# Reading a minibinder interface on dihydrofolate reductase

The target is dihydrofolate reductase from a Euryarchaeota archaeon.

Target sequence: MEITLIAAFDKNQAIGKQGDLPWHLSSDLKHFKKITTGNTIIMGRKTFDSIGKALPNRKNIVLTRNEKWEYEDIITINNPNEINSICKNENEIFIIGGAEIYKAFLKTATKMILSYVETEVEFADAFFPVFEKEHWTIVNQSELIREEKDDFPYRIMTLKRVVK

Starting binder sequence: ETVIEELRRFVAYLEGELDDDPYIQFQYMRHFRGMRREVERESREGRLTEEEYREARRLLRYWGRKLREWKRSN

Co-folded model of the target and the binder:
């Protein structure tokens, strides 16, 4: 089973500022929708609360320490290891954030799809976790993307964990 | 590009590119809040004229209304 982190971040790996996003990348959001539709997604409770409902056409899993938290059409887990049984027959699952959720799954992740945004956010307070590059190999790298509606240029990199 | 120019550009695209996906709507809302915060900061630091600030506030009210309408229609 592929455990795939999907994220967009700036030159310093910033993913947010006070819960807000300092850029808009219309084409990257469409890419996210295309990749995740029909698949399983895992997010933190704070991220779910901000979205406000389950994402349609996707199996929604929320990781929270609150064992009593539940919501319609949401599978709740309290420990990252629970994905092994809940997702036993799945080919790929997507970790969609936020920062604590990326960190919780980084050690078990097998793949990352990362949008490197050509900007630097002032006073960012949420970051994609630092990872050891010798544990990962780049298996695909897009050209520089600059659609008219995107605030900044960005590049999509697909990385896989090195396997012996 | 100034914050006013950025705001004008984004509002112009808004009417042509609505998606009913809740994740995309969530990301639009995050961006809206960030732009609103930026307008207030630029105003406090004296980088907006009174006319520019009034225009920015009108654009933000329009954008916020459109985002609320999108959320309700889904």
């Amino acid at each position: 089973m592929e455990i795939t982190l999907i994220a967009a971040f700036d030159k310093n790996q910033a993913i947010g500022k006070q819960g807000d996003l300092p850029w808009h990348l219309s084409s990257d959001l469409k890419h996210f929708k295309k990749i995740t539709t029909g698949n399983t997604i895992i997010m933190g409770r704070k991220t779910f609360d901000s979205i406000g409902k389950a994402l349609p056409n996707r199996k929604n899993i929320v990781l929270t320490r609150n064992e009593k938290w539940e919501y319609e059409d949401i599978i709740t887990i309290n420990n990252p290891n629970e994905i092994n049984s809940i997702c036993k027959n799945e080919n790929e699952i997507f970790i969609i954030g936020g920062a604590e959720i990326y960190k919780a799954f980084l050690k078990t992740a097998t793949k990352m799809i990362l949008s490197y945004v050509e900007t630097e956010v002032e006073f960012a307070d949420a970051f994609f976790p630092v990872f050891e590059k010798e544990h990962w190999t780049i298996v695909n790298q897009s050209e520089l993307i600059r659609e008219e509606k995107d605030d900044f240029p960005y590049r999509i990199m697909t990385l896989k964990r090195v396997v012996k | 590009e100034t914050v006013i120019e950025e705001l004008r550009r984004f509002v112009a695209y808004l009417e042509g590119e609505l998606d009913d996906d809740p994740y995309i709507q969530f990301q639009y809302m995050r961006h809206f809040r960030g732009m609103r915060r930026e307008v207030e900061r630029e105003s406090r630091e004296g980088r907006l004229t009174e006319e520019e600030y009034r225009e920015a506030r009108r654009l933000l009210r329009y954008w916020g209304r459109k985002l609320r309408e999108w959320k309700r229609s889904n």

Every structure and every change in binding described here is a computed prediction, and none has been measured.

## The front of the second helix

Trial 1 changes binder Pro22 to Trp and Ile24 to Met. The proline rests against target Lys53, Leu55 and Pro56, and the isoleucine against target Leu29 and Lys33. The variant ranks far lower than the start, which remains the working design. It cannot be placed reliably on the target. Tryptophan may be too bulky here, but either substitution could be responsible.

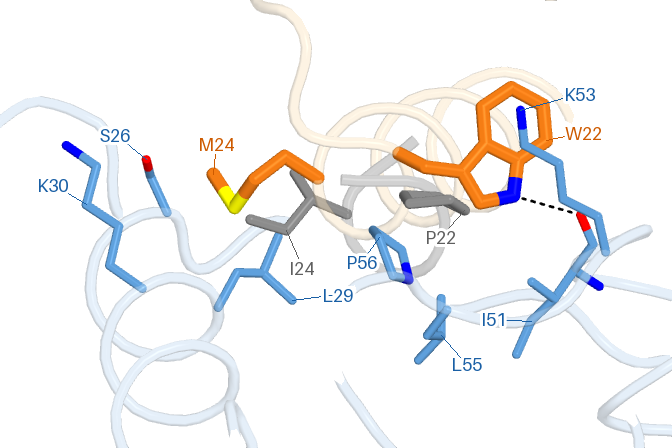
Binder Pro22 to Trp and Ile24 to Met near target Leu29, Lys53, Leu55 and Pro56, with old side chains gray, new ones orange and target residues blue. Throughout, dashed lines are the polar contacts of just the one model drawn; the discussion ignores those that don't recur across predictions.

Trial 2 pairs binder Pro22 to Ile with Arg30 to Phe. The arginine hydrogen-bonds to the target backbone at Ile15, Gly19 and Asp20, and lies along target Asp20 and Leu21. The pair is expected to hurt greatly, and no dependable binding mode emerges. A phenyl ring cannot donate those hydrogen bonds, although losing the proline may also matter.

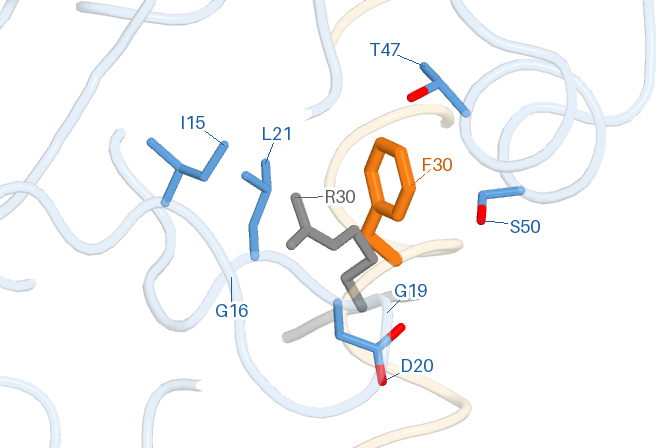
Binder Arg30 to Phe beside target Ile15, Gly19, Asp20 and Leu21.

In trial 3, binder Arg30 to His accompanies Tyr23 to Ile, which replaces a ring lying against target Phe32 and Leu55. This variant also ranks far lower, with its position on the target uncertain. Both new side chains are shorter, so they may fall short of the old partners.

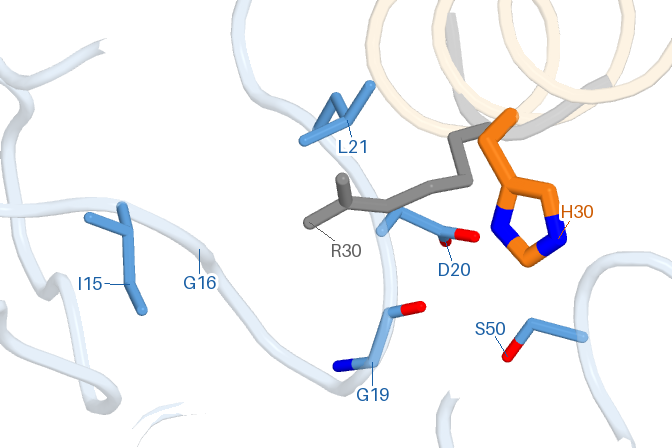
Binder Arg30 to His with target Ile15, Gly19, Asp20 and Leu21.

Trial 4 changes binder Phe26 to Met and Arg33 to Ile. The phenylalanine touches target Ser50 and Ile51, while the arginine forms a salt bridge with target Asp20. The ranking is essentially unchanged, and neither substitution is kept. Methionine covers the same patch, whereas isoleucine has no lasting partner. The patch seems to accept another hydrophobic side chain and the salt bridge looks dispensable, though opposing effects could cancel.

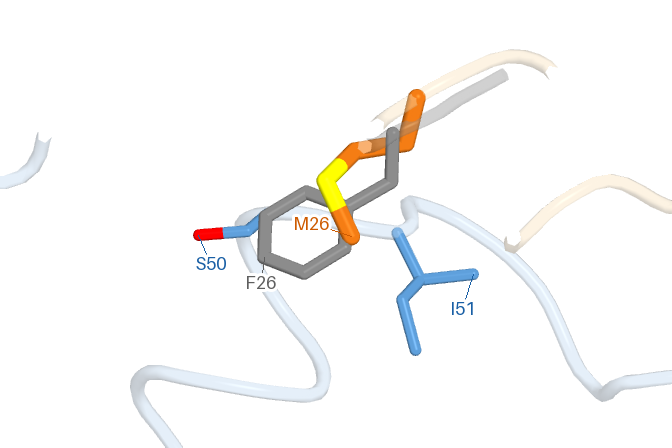
Binder Phe26 to Met against target Ser50 and Ile51.

## The connecting loop and the flanks

Trial 5 makes the binder substitutions Leu18 to Pro, in the loop between the first and second helices, and Phe32 to Leu, in the second helix. Neither old residue keeps contact with the target. The variant ranks far higher and becomes the working design.

The new residues make no lasting contact either, but the first helix sits differently. Binder Arg9 now lies against target Lys149 and Asp151, and binder Tyr13 trades target Glu148 for His24. Nearby, binder Glu17 loses its salt bridge to target Lys30. These shifts do not clearly explain so large a gain. Proline may stiffen the loop, or leucine may improve the binder's own packing.

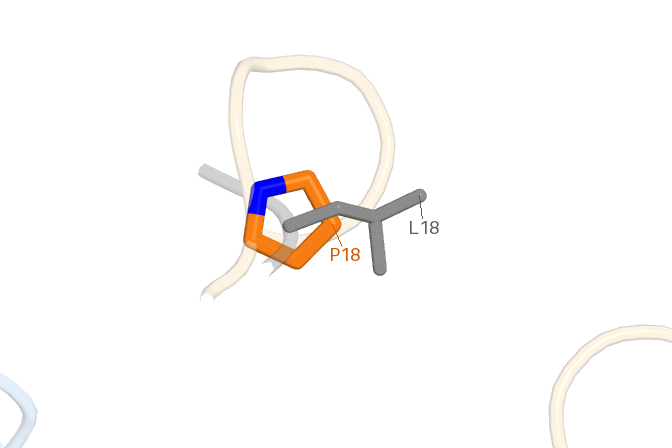
Binder Leu18 to Pro, with no target residue near enough to be drawn.

Trial 6 changes only binder Arg9 to Glu. The arginine touches target Lys149 and forms a salt bridge with target Asp151. The substitution is expected to hurt and is dropped. Glutamate holds no target contact, probably because it is shorter and repelled by the aspartate. A new hydrogen bond from binder Tyr13 to target Ser26 does not make up the difference.

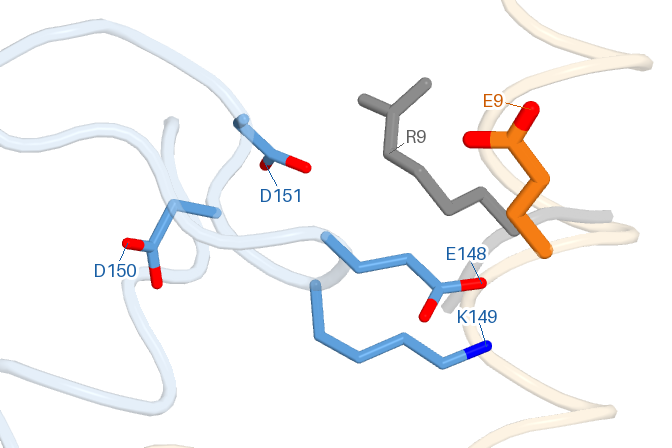
Binder Arg9 to Glu near target Glu148, Lys149, Asp150 and Asp151.

Trial 7 combines binder Gln25 to Ile with Arg37 to Lys. The glutamine has no regular target partner, while the arginine hydrogen-bonds to the backbone of target Gln18 and pairs with target Asp20. The combination ranks higher, and both substitutions enter the working design.

Lysine preserves those polar interactions and also rests against target Asp20, and binder Lys71 gains a hydrogen bond to the backbone of target Ile51. The new isoleucine stays off the target. The benefit could come from the lysine's fit or from an effect within the binder.

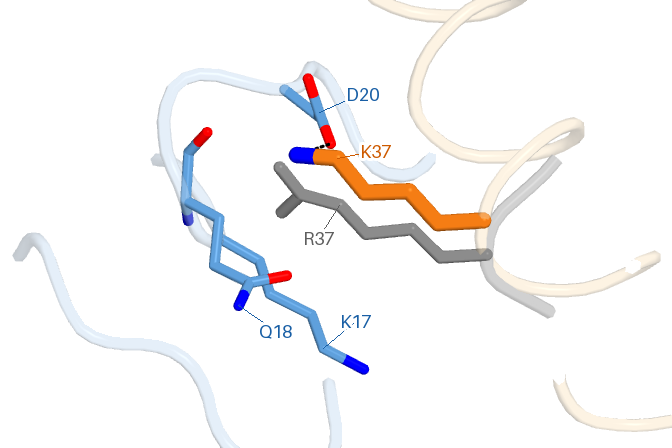
Binder Arg37 to Lys beside target Lys17, Gln18 and Asp20.

## Along the target loop from Gly19 to His24

Trial 8 changes binder Arg9 to Val and His31 to Leu. The arginine pairs with target Asp151. The histidine hydrogen-bonds to the backbone of target Leu21 and Trp23 and leans on target Trp23 and His24. The result ranks far lower than the working design. Valine loses touch with the target, and leucine fits against the loop without hydrogen bonds. Lost polar interactions at either position probably contribute.

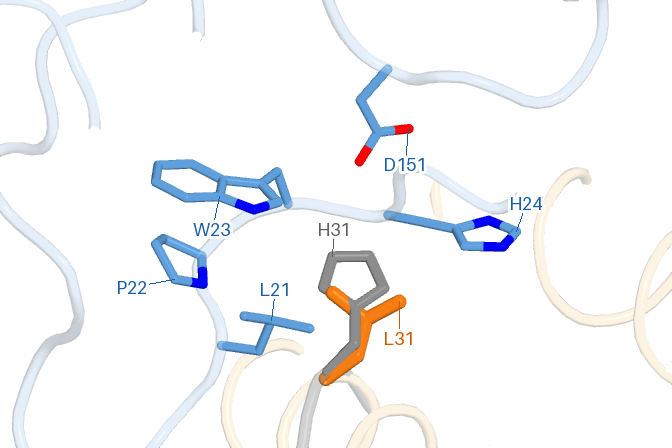
Binder His31 to Leu among target Leu21, Trp23 and His24.

Trial 9 introduces binder Tyr28 to Met and Arg30 to Trp. The tyrosine lies on target His24 and Leu29, and the arginine bonds to the backbone of target Gly19 and Asp20. Together the substitutions are expected to hurt severely. Methionine only grazes target His24. Tryptophan keeps the bond to Gly19 but loses Asp20, and binder His31 loses its bond to target Trp23. The bulky ring may disturb the fit along this loop.

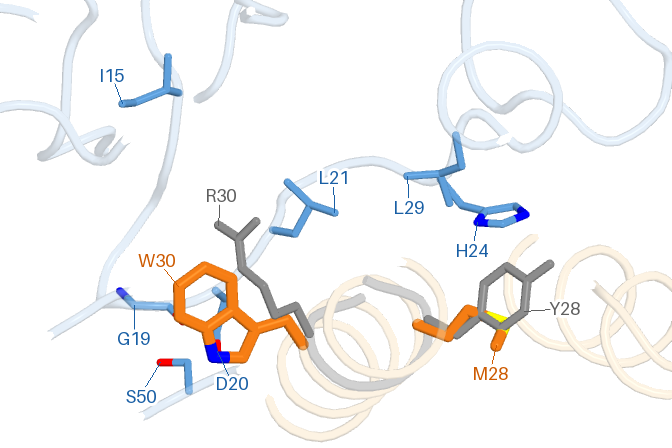
Binder Arg30 to Trp and Tyr28 to Met with target Gly19, Asp20, Leu21, His24 and Leu29.

Trial 10 changes binder Gln27 to His and His31 to Asn. The glutamine touches target Leu21 and Leu29, one helical turn from the histidine's backbone hydrogen bonds. The variant ranks far lower. Position 27 retains only target Leu29, and position 31 only target His24. Asparagine can form hydrogen bonds but does not reproduce these, suggesting that reach and geometry matter along with polarity.

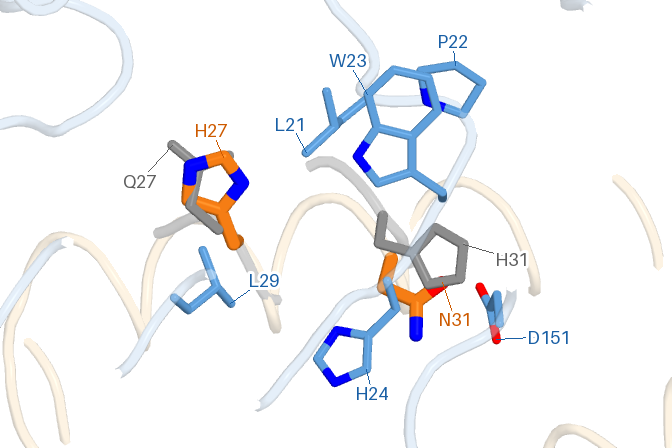
Binder His31 to Asn and Gln27 to His near target Leu21, Trp23, His24 and Leu29.

In trial 11, binder Ile24 to Pro comes with His31 to Ser. The isoleucine sits against target Leu29 and Lys33, and the histidine against target Trp23 and His24. This pair ranks far lower too, and its placement is too uncertain to assign contacts. Proline may distort the helix, and serine is probably too short to reach the target backbone.

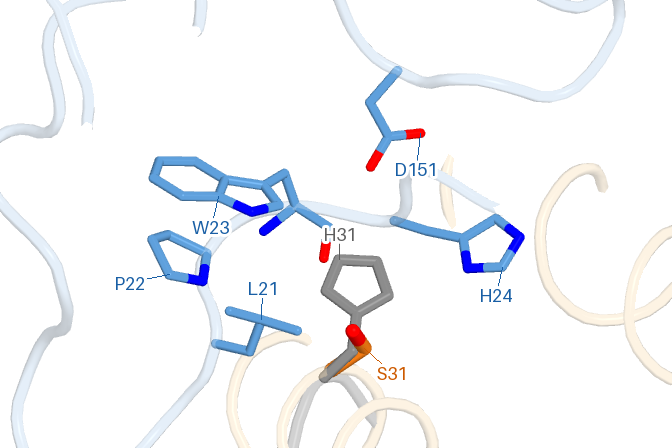
Binder His31 to Ser, laid onto the working design's pose, near target Leu21, Trp23 and His24.

Trial 12 changes binder Tyr28 to Asn alone, removing the ring that lies on target His24 and Leu29. The substitution is expected to help and joins the working design. Asparagine only brushes those residues. Elsewhere, binder Glu38 gains a salt bridge with target Lys17, and binder Lys71 loses its hydrogen bond to target Ile51.

The local contacts do not explain the gain, though a smaller residue may let the helix settle differently. Methionine also loosens this contact in trial 9, but its effect there cannot be separated from that of replacing binder Arg30.

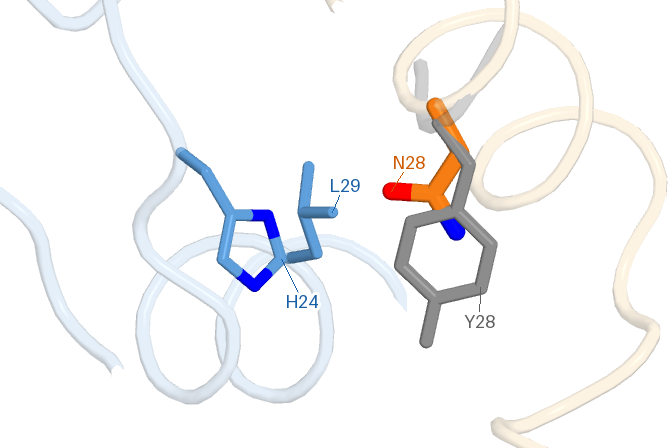
Binder Tyr28 to Asn beside target His24 and Leu29.

## Aromatic contacts and charged edges

Trial 13 changes binder Tyr23 to Met and Glu38 to Arg. The tyrosine contacts target Phe32 and Leu55, and the glutamate pairs with target Lys17. The variant ranks lower. Methionine keeps the tyrosine's partners and adds target Ile51, while arginine finds no stable partner. The cost may lie in the reversed charge, the loss of a rigid ring, or both.

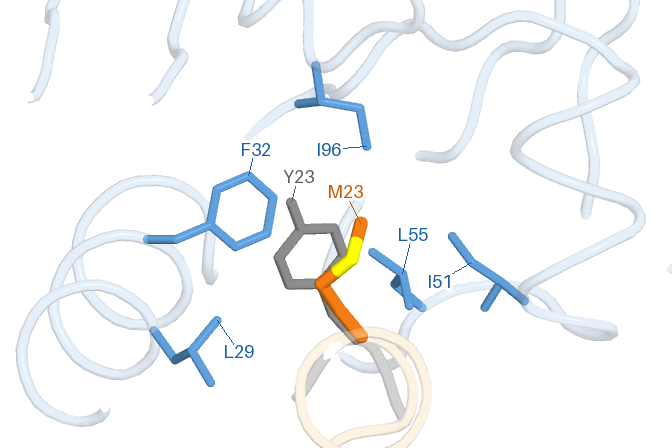
Binder Tyr23 to Met among target Phe32, Ile51 and Leu55.

Trial 14 repeats binder Glu38 to Arg alongside Phe10 to Ala, which removes a first-helix ring resting on target His24. These substitutions are expected to hurt greatly. Neither new residue holds a target contact, and binder His31 loses its backbone hydrogen bonds. The steeper fall than in trial 13 suggests that Phe10 supports this region, although it is never changed alone.

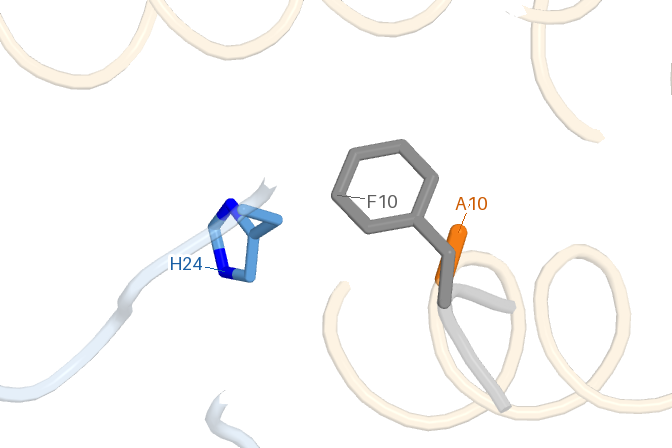
Binder Phe10 to Ala next to target His24.

## Polar contacts across the site

Trial 15 changes only binder Arg30 to Lys, at the position that hydrogen-bonds to the backbone of target Gly19 and Asp20. The variant ranks lower. Lysine still lies along target Asp20 and Leu21, and its main chain bonds to that of Leu21, but the arginine's hydrogen bonds are gone. Since the charge is conserved, arginine's broad, hydrogen-donating guanidinium group is probably what suits this loop.

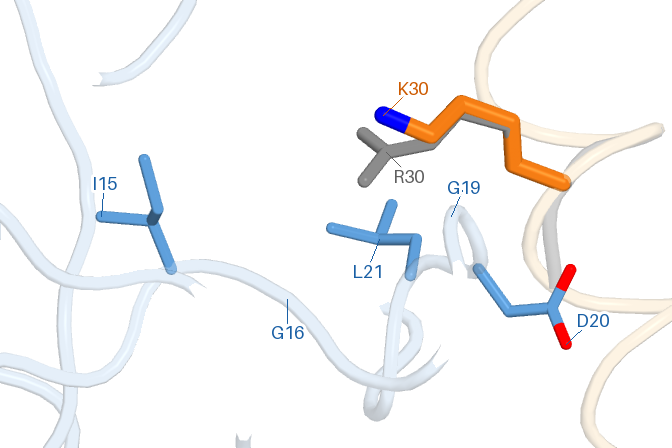
Binder Arg30 to Lys with target Gly19, Asp20 and Leu21.

Trial 16 combines binder His31 to Trp with Arg41 to Glu. The histidine bonds to the backbone of target Leu21 and Trp23, and the arginine sits near the like charge of target Lys17. The combination is expected to hurt. Tryptophan covers target Leu21, Trp23 and His24 and hydrogen-bonds to target Asp151, but gives up the backbone bonds. Glutamate gains no lasting partner, and binder Glu38 loses its salt bridge. Either loss could outweigh the relief of charge repulsion.

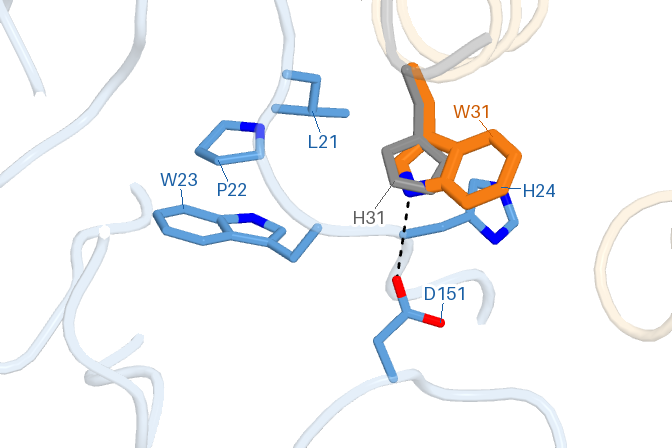
Binder His31 to Trp among target Leu21, Trp23, His24 and Asp151.

Trial 17 changes binder Asp21 to Ile and Tyr23 to Phe. The aspartate touches target Lys33 and forms a salt bridge with target Arg58, while the tyrosine meets target Phe32 and Leu55. The variant ranks far lower, with no trustworthy placement. Phenylalanine preserves the ring, so losing the aspartate is the likelier cause, but the tyrosine hydroxyl could also matter.

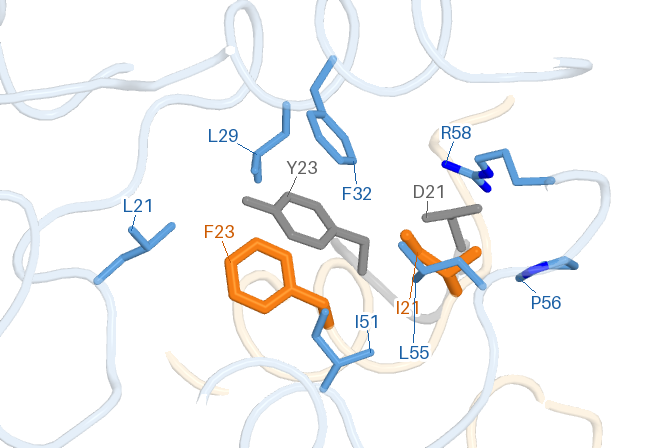
Binder Tyr23 to Phe and Asp21 to Ile near target Phe32, Leu55 and Arg58.

## The whole interface

The best design is the working design from trial 12, which ranks far higher than the start. It carries Leu18 to Pro, Gln25 to Ile, Tyr28 to Asn, Phe32 to Leu and Arg37 to Lys.

Final binder sequence: ETVIEELRRFVAYLEGEPDDDPYIIFQNMRHLRGMRKEVERESREGRLTEEEYREARRLLRYWGRKLREWKRSN

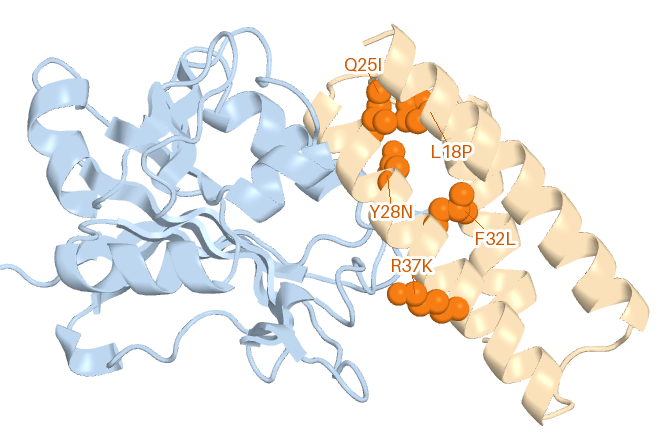
The final complex, with the target pale blue, the binder pale orange and the side chains that differ from the start as orange spheres.

The predictions favor a helix that hydrogen-bonds to the target backbone between Gly19 and Trp23, using arginine at binder position 30 and histidine at 31. The evidence for Arg30 is direct, since even lysine ranks lower. Every variant replacing His31 also ranks lower, but each carries a second substitution.

Around this center, the predictions favor complementary charges. Binder Arg9 opposite target Asp151 has the clearest support. Binder Asp21 near target Arg58, Lys37 near target Asp20 and Glu38 near target Lys17 rest on paired trials. The modelled hydrophobic contacts include binder Phe10, Pro22, Tyr23, Ile24 and Phe26, with methionine apparently tolerated at 26. At binder position 28, small, polar asparagine is preferred to tyrosine. Residues outside the interface count too, with Pro18 and Leu32 strongly favored as a pair.

The changes to avoid, according to the predictions, are trading backbone hydrogen bonds for bulk, reversing the charge that faces target Asp151, and disturbing binder positions 21 to 24 at the start of the second helix.